# A minibinder on the strands of a Streptomyces ATP-binding protein

We begin with an 80-residue minibinder that sits against the β-strands of its target, an ATP-binding protein from Streptomyces.

Here is the target: MATGTPMNDGADRRDAGDLEARFEGAPQDVTAARLLTDRYLDALERLAAPSEPDRRDDVLLVVTELTGNAVQYAPGPFSLRLRRTFDGVHVVVRDGNPHPPTPRPWSPADNTGSVGWHLVNALATQVSVLTGPEGKDVHVFLPW

And here is the starting design: MSSEGEQVEIWFSFDGVNYQIDQADGEKATDLDDGEVHEVEIELPDGDTLVVNIRKRVEDDGSYYLRARVRLRRRHHRRR

Here is the predicted structure of the unmutated complex.
Amino acid sequence: MATGTPMNDGADRRDAGDLEARFEGAPQDVTAARLLTDRYLDALERLAAPSEPDRRDDVLLVVTELTGNAVQYAPGPFSLRLRRTFDGVHVVVRDGNPHPPTPRPWSPADNTGSVGWHLVNALATQVSVLTGPEGKDVHVFLPW
Amino acid sequence: MSSEGEQVEIWFSFDGVNYQIDQADGEKATDLDDGEVHEVEIELPDGDTLVVNIRKRVEDDGSYYLRARVRLRRRHHRRR
């Protein structure tokens, strides 16, 4: 399933690898998630320069917003995953709250939804939320 | 048919405009097998069409995600 760097079938580990981290859900975990993401992006930049200088900050902003929402609105553990895709970076935050996010991820009108979700939607090529009985996954696909 | 507690919401951006996939199409995509695609067409005001391919991917842990890829189909573009 995962393809980081285009290689023939004989290639080994040529991608940046995925970031996968689990957190207990404490407020300081937002900063910890950001620091781990910084390290991931350092490695990613060595393999593939971003198309624009702001791409790095865009990923960090999205991670901060998603993990902040998990800490604030989904008590308990959450996980963060980042992986390189063919056309960018895929960010996933999984928490144990089986209800749609609060605040809501989209709002084309003023003052409905959160400012953070407006920024994520402006930066992302796709946002999806998958909720089920065990919790939810928030997926953001960003260009790189 | 979705059950209580299972829902899907998908937004994508094209040319500076945000779109949300209709709930019915999102639910159809969740019912796909791994690697299958559900196609949605959105007609634009100028007569062009956004063709959205929603592919389901199942992870090793049994979770899944939906990837929407968007292309523009011009009203007068015709190749076999």

Every structure and every change in binding that we discuss comes from a prediction model, with nothing measured.

The binder's first strand pairs with a target strand, as Q7, E9, W11 and S13 make backbone hydrogen bonds to the target's T131, V129, V127 and T125. The binder's fifth strand lies across the target's H90, H139 and F141, while acidic binder residues nearby meet target arginines. Each round alters the working design, meaning the best one so far.

## The paired strand and its charged neighbors

The sequence containing S13N, our first round, is predicted to bind the target more tightly. Serine and asparagine make the same backbone hydrogen bond from the first strand to the target's T125, so the contacts don't explain the gain. We carry N13 forward.

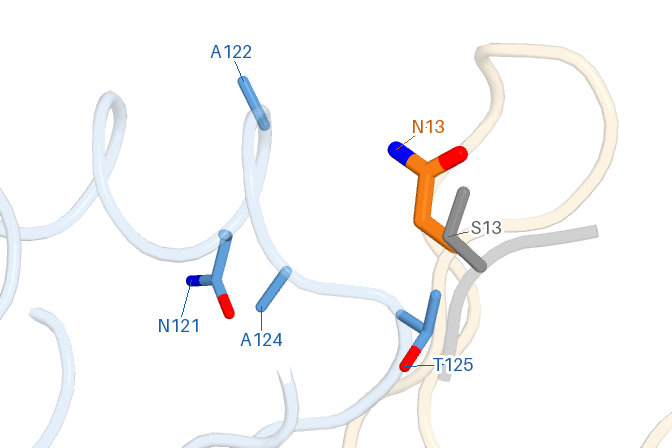
S13N near the target's N121 and T125, with the old side chain gray, the new one orange and target residues blue. The close-ups each come from a single predicted structure, whose polar contacts are dashed; the text follows the consensus of the predictions, so the two can differ.

The E6V+G26I variant is expected to bind more strongly than the working design. In the loop before the first strand, E6 only grazes the target's T131, whereas valine rests against the target's L130, a natural hydrophobic partner. Position 26, in the binder's helix, has no lasting target contact either way. Valine is the likelier contributor, but the substitutions arrive together, and both stay.

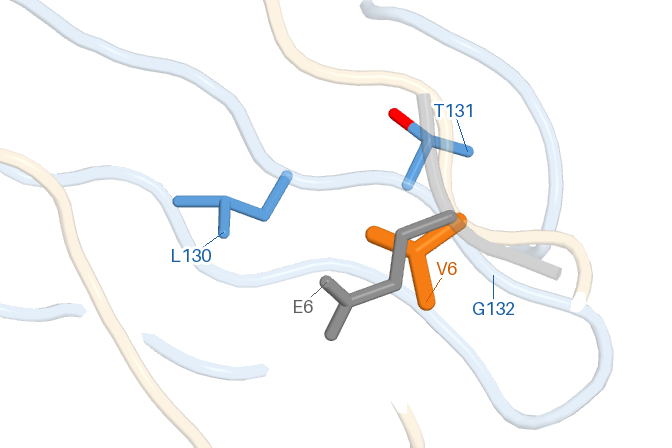
E6V beside the target's L130, T131 and G132.

With E59D+R67L, computed affinity declines. On the fourth strand, the shorter aspartate keeps the salt bridges to the target's R81 and R83. On the fifth, leucine still touches the target's F141 but gives up arginine's salt bridge to D87 and hydrogen bond to Q126. Those polar losses may be responsible, though neither substitution is tested alone.

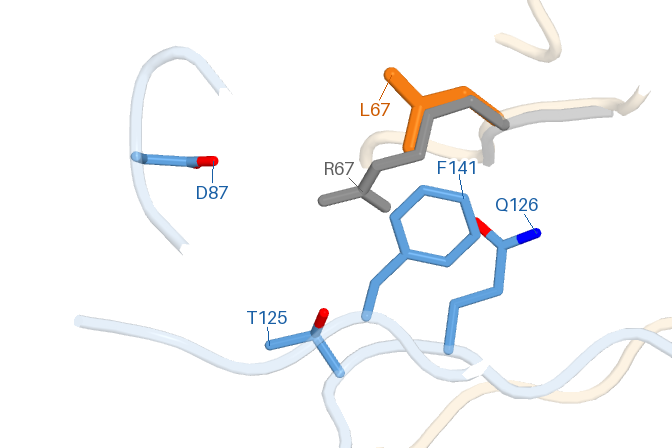
R67L among the target's D87, Q126 and F141.

Next is E9S+Q20A, and binding drops, per the model. In the working design, E9 forms a salt bridge with the target's R104; serine keeps only the backbone pairing. On the second strand, alanine loses glutamine's contact with the target's W106, and the binder's W11 also leaves W106 for the target's W117 and N121. Either substitution could be to blame.

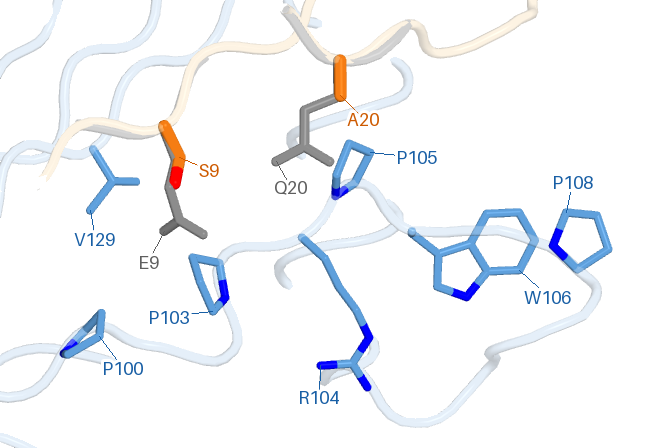
E9S+Q20A with the target's R104, W106 and V129.

The sequence containing E9H is predicted to bind with about the same tightness. Histidine also keeps the backbone bond to the target's V129 and loses the bridge to R104, and the binder's W11 again shifts away from the target's W106. So the missing bridge alone seems insufficient to explain the previous round. We keep E9.

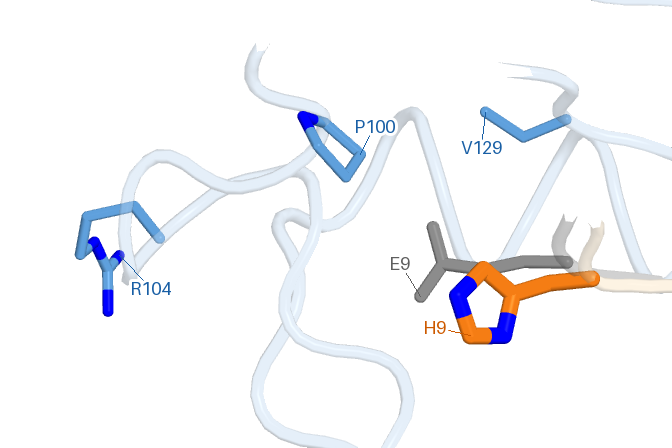
E9H near the target's P100, R104 and V129.

## The binder's helix and N-terminus

The T30V variant is expected to bind on par with the working design. Trading a hydroxyl for a methyl presumably matters little at a helix position that makes no stable contact with the target.

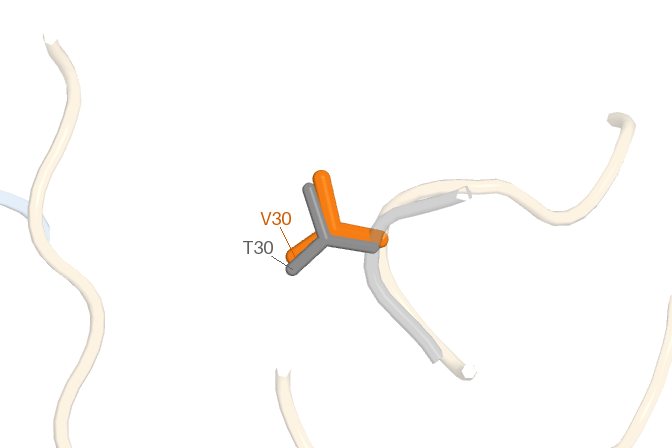
T30V, with no target residue close enough to draw.

In silico, M1T leaves affinity about level. The terminal methionine lies against the target's K136 and threonine does not, which suggests that this contact is dispensable.

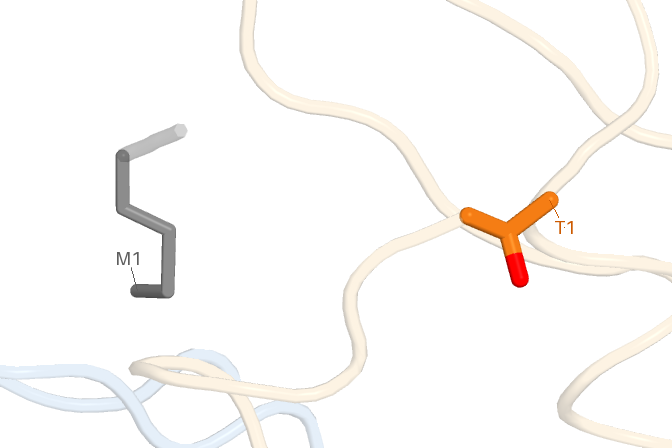
M1T, with the old binder laid onto the new pose and no target residue close enough to draw.

Now D31K: modelled binding holds steady. This reverses a charge on the helix, but neither side chain engages the target. None of these helix or terminal substitutions is kept.

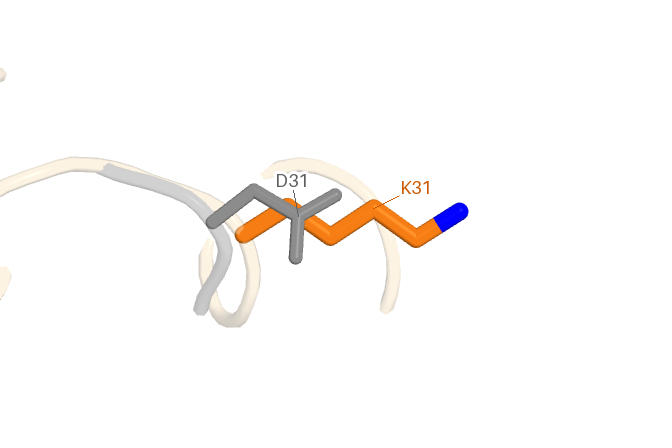
D31K, with no target residue in drawing range.

## The fifth strand and the loop beside the target's L130

The sequence containing A68N is predicted to bind about as tightly as the working design. On the fifth strand, asparagine retains the backbone hydrogen bond to the target's Q126 and adds packing against it. Meanwhile the binder's R67 loses its hydrogen bond to that glutamine, and R69 its salt bridge to the target's D87. Gains and losses may cancel, and alanine stays.

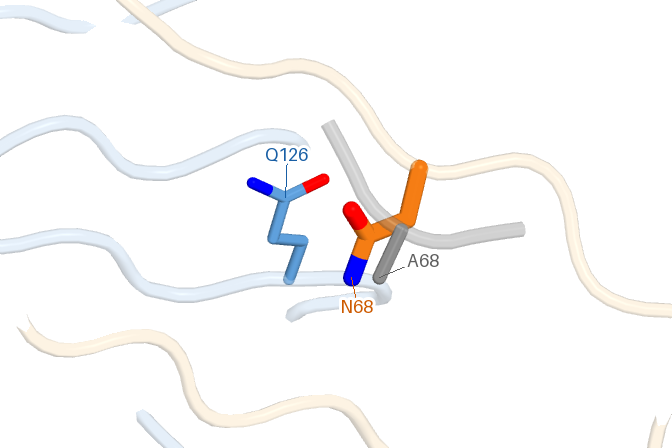
A68N next to the target's Q126.

The E59F+Y65F variant is expected to bind far more weakly. F59 merely brushes the target's R81 and R83, where glutamate forms salt bridges. F65 preserves tyrosine's packing against the target's H90, H139 and F141, and also reaches R83. Removing the acid beside the arginines is the more plausible cause, although the pair leaves that unproven.

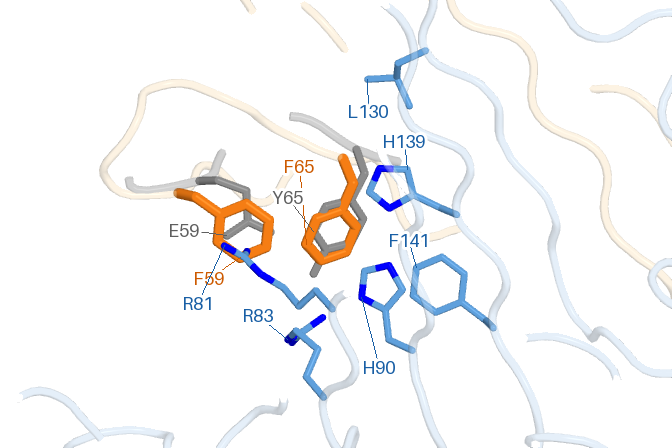
E59F+Y65F with the target's R81, R83, H90, H139 and F141.

For M1Y+V6S, affinity declines in silico. Tyrosine loses the terminal contact with the target's K136, and the small, polar serine leaves the target's L130, only skimming T131 through P133. Since M1T sheds the same terminal contact harmlessly, we might suspect serine, but it isn't isolated here.

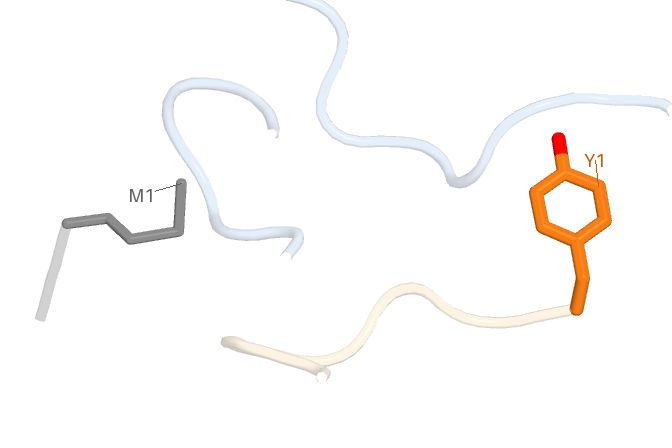
M1Y, with the old binder overlaid on the new pose and no target residue near enough to show.

Then comes V6S+R69Y, and binding holds steady, per the model. Serine again leaves the target's L130, and on the fifth strand tyrosine gives up R69's salt bridge to the target's D87. Losing V6 is therefore not always costly, and the contacts don't explain why these two rounds differ. The working design is unchanged.

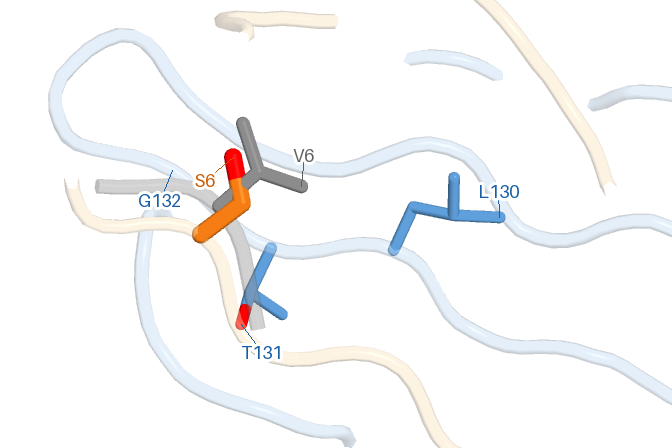
V6S beside the target's L130, T131 and G132.

The sequence containing Y64F+A68L is predicted to bind more tightly. Both sit on the fifth strand. F64 meets the target's L130 just as tyrosine does, while L68 keeps the backbone bond to the target's Q126 and adds side-chain packing there. The binder's R67 loses its hydrogen bond to that glutamine. A more hydrophobic fit may help, but we can't divide the credit. Both substitutions join the working design.

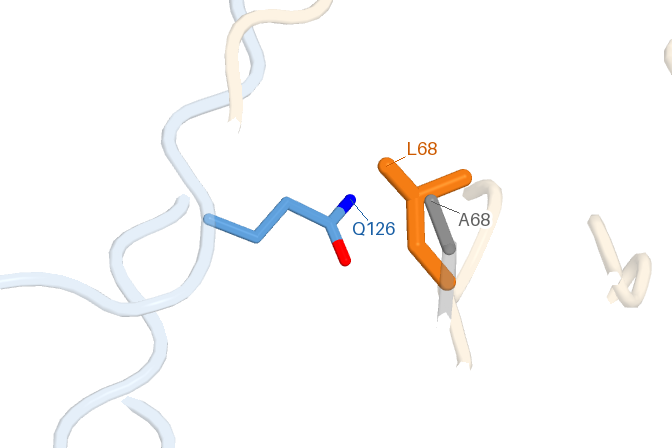
A68L next to the target's Q126.

## Along the target's Q126 to T131, and across the sheet

The W11L+D31V variant is expected to bind on par with this new working design. Leucine keeps the backbone pairing with the target's V127 and exchanges tryptophan's packing against P105, W106 and V127 for contact with N121. The helix position remains out of contact. The large ring appears replaceable, though neither substitution is adopted.

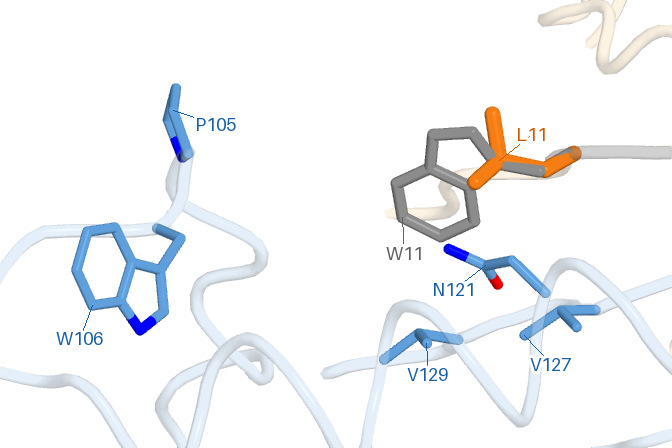
W11L among the target's P105, W106, N121 and V127.

With F64Y+L68F, computed affinity falls sharply. Both positions keep their partners, yet the start of the binder rearranges: V6 replaces Q7 in pairing with the target's T131, and V8 moves from the target's L130 to P100. Because Y64 simply restores an earlier residue, a reasonable inference is that phenylalanine is too bulky at 68 and disturbs the fit.

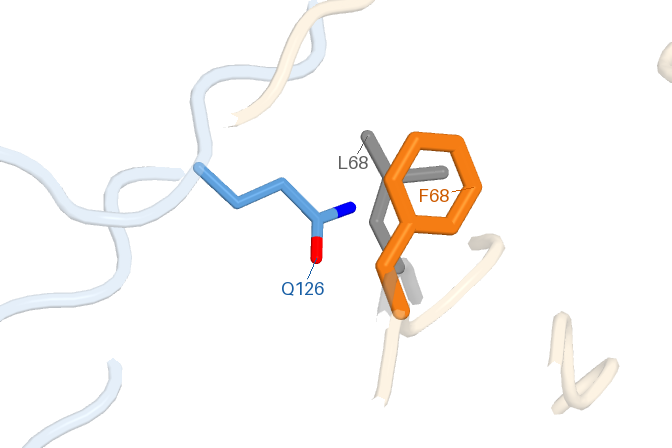
L68F next to the target's Q126.

On to G5H+Q7N, where modelled binding holds steady. Loop position 5 still only grazes the target, and N7 keeps the bond to the target's T131, as we'd expect for a backbone interaction. The binder's E9 loses its bridge to the target's R104 without evident cost. We keep neither substitution.

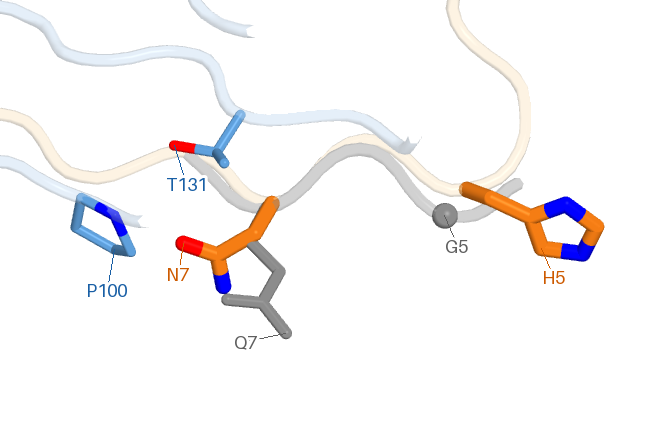
G5H+Q7N near the target's P100 and T131.

The sequence containing G5I+E9S is predicted to bind more loosely. Isoleucine settles against the target's T131, but the binder's V6 leaves the target's L130, S9 lacks the bridge to the target's R104, and W11 leaves the target's P105 and W106. Both pairs containing E9S fare worse while E9H does not, so serine may support this strand poorly, though it is never tested alone.

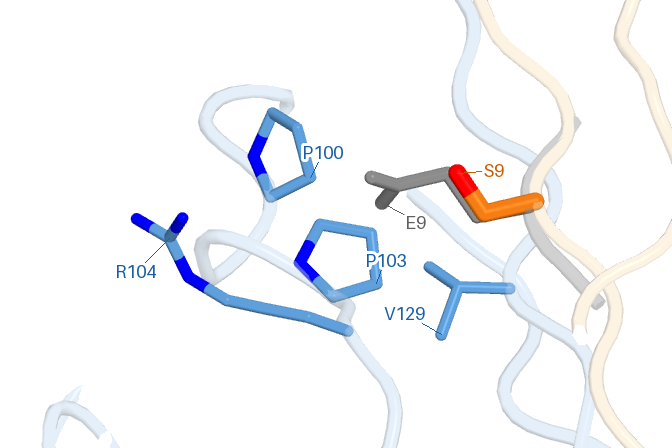
E9S near the target's P100, R104 and V129.

The Y65E+R67M variant is expected to bind more weakly. Glutamate replaces tyrosine's broad packing across the target's H90, H139 and F141 with a hydrogen bond to H90. Methionine still touches the target's F141 but cannot form a salt bridge with D87. The binder's R57 also ends up near the like-charged R83 of the target. Any of these could contribute.

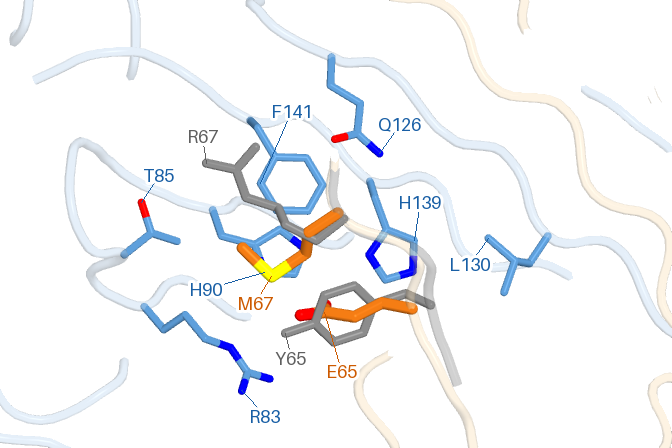
Y65E+R67M with the target's R83, H90, H139 and F141.

## The interface as a whole

The best design overall carries E6V+S13N+G26I+Y64F+A68L. Its predicted binding is far better than the start's, and its interface is modelled with confidence.

Here is its sequence: MSSEGVQVEIWFNFDGVNYQIDQADIEKATDLDDGEVHEVEIELPDGDTLVVNIRKRVEDDGSFYLRLRVRLRRRHHRRR

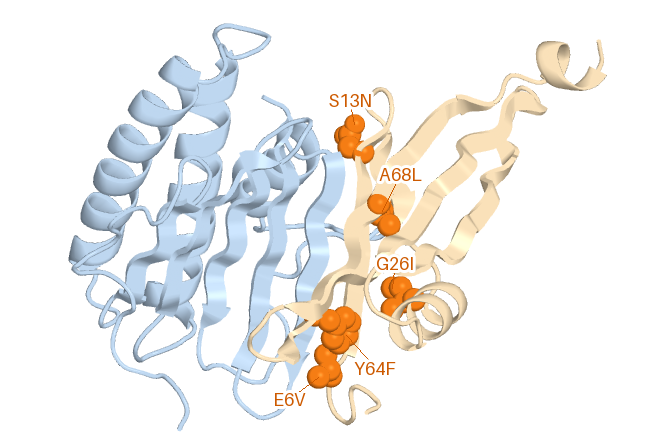
The final complex, with the target pale blue, the binder pale orange and side chains that differ from the start as orange spheres.

The predictions favor a binder whose positions 7, 9, 11 and 13 pair through the backbone with the target strand from T125 to T131. Asparagine is preferred to serine at 13, glutamate or histidine serves at 9, and 11 seems to accept tryptophan or leucine. The best design surrounds the target's L130 with hydrophobic V6, V8 and F64, and sets L68 against the target's Q126.

Across the sheet, the predictions favor an acid at 59 for the target's R81 and R83, an aromatic ring at 65 for its H90, H139 and F141, and arginine at 67 for its D87. They argue against removing those charges or that ring, against serine at 9, and against phenylalanine at 68, though each of these warnings rests on paired substitutions.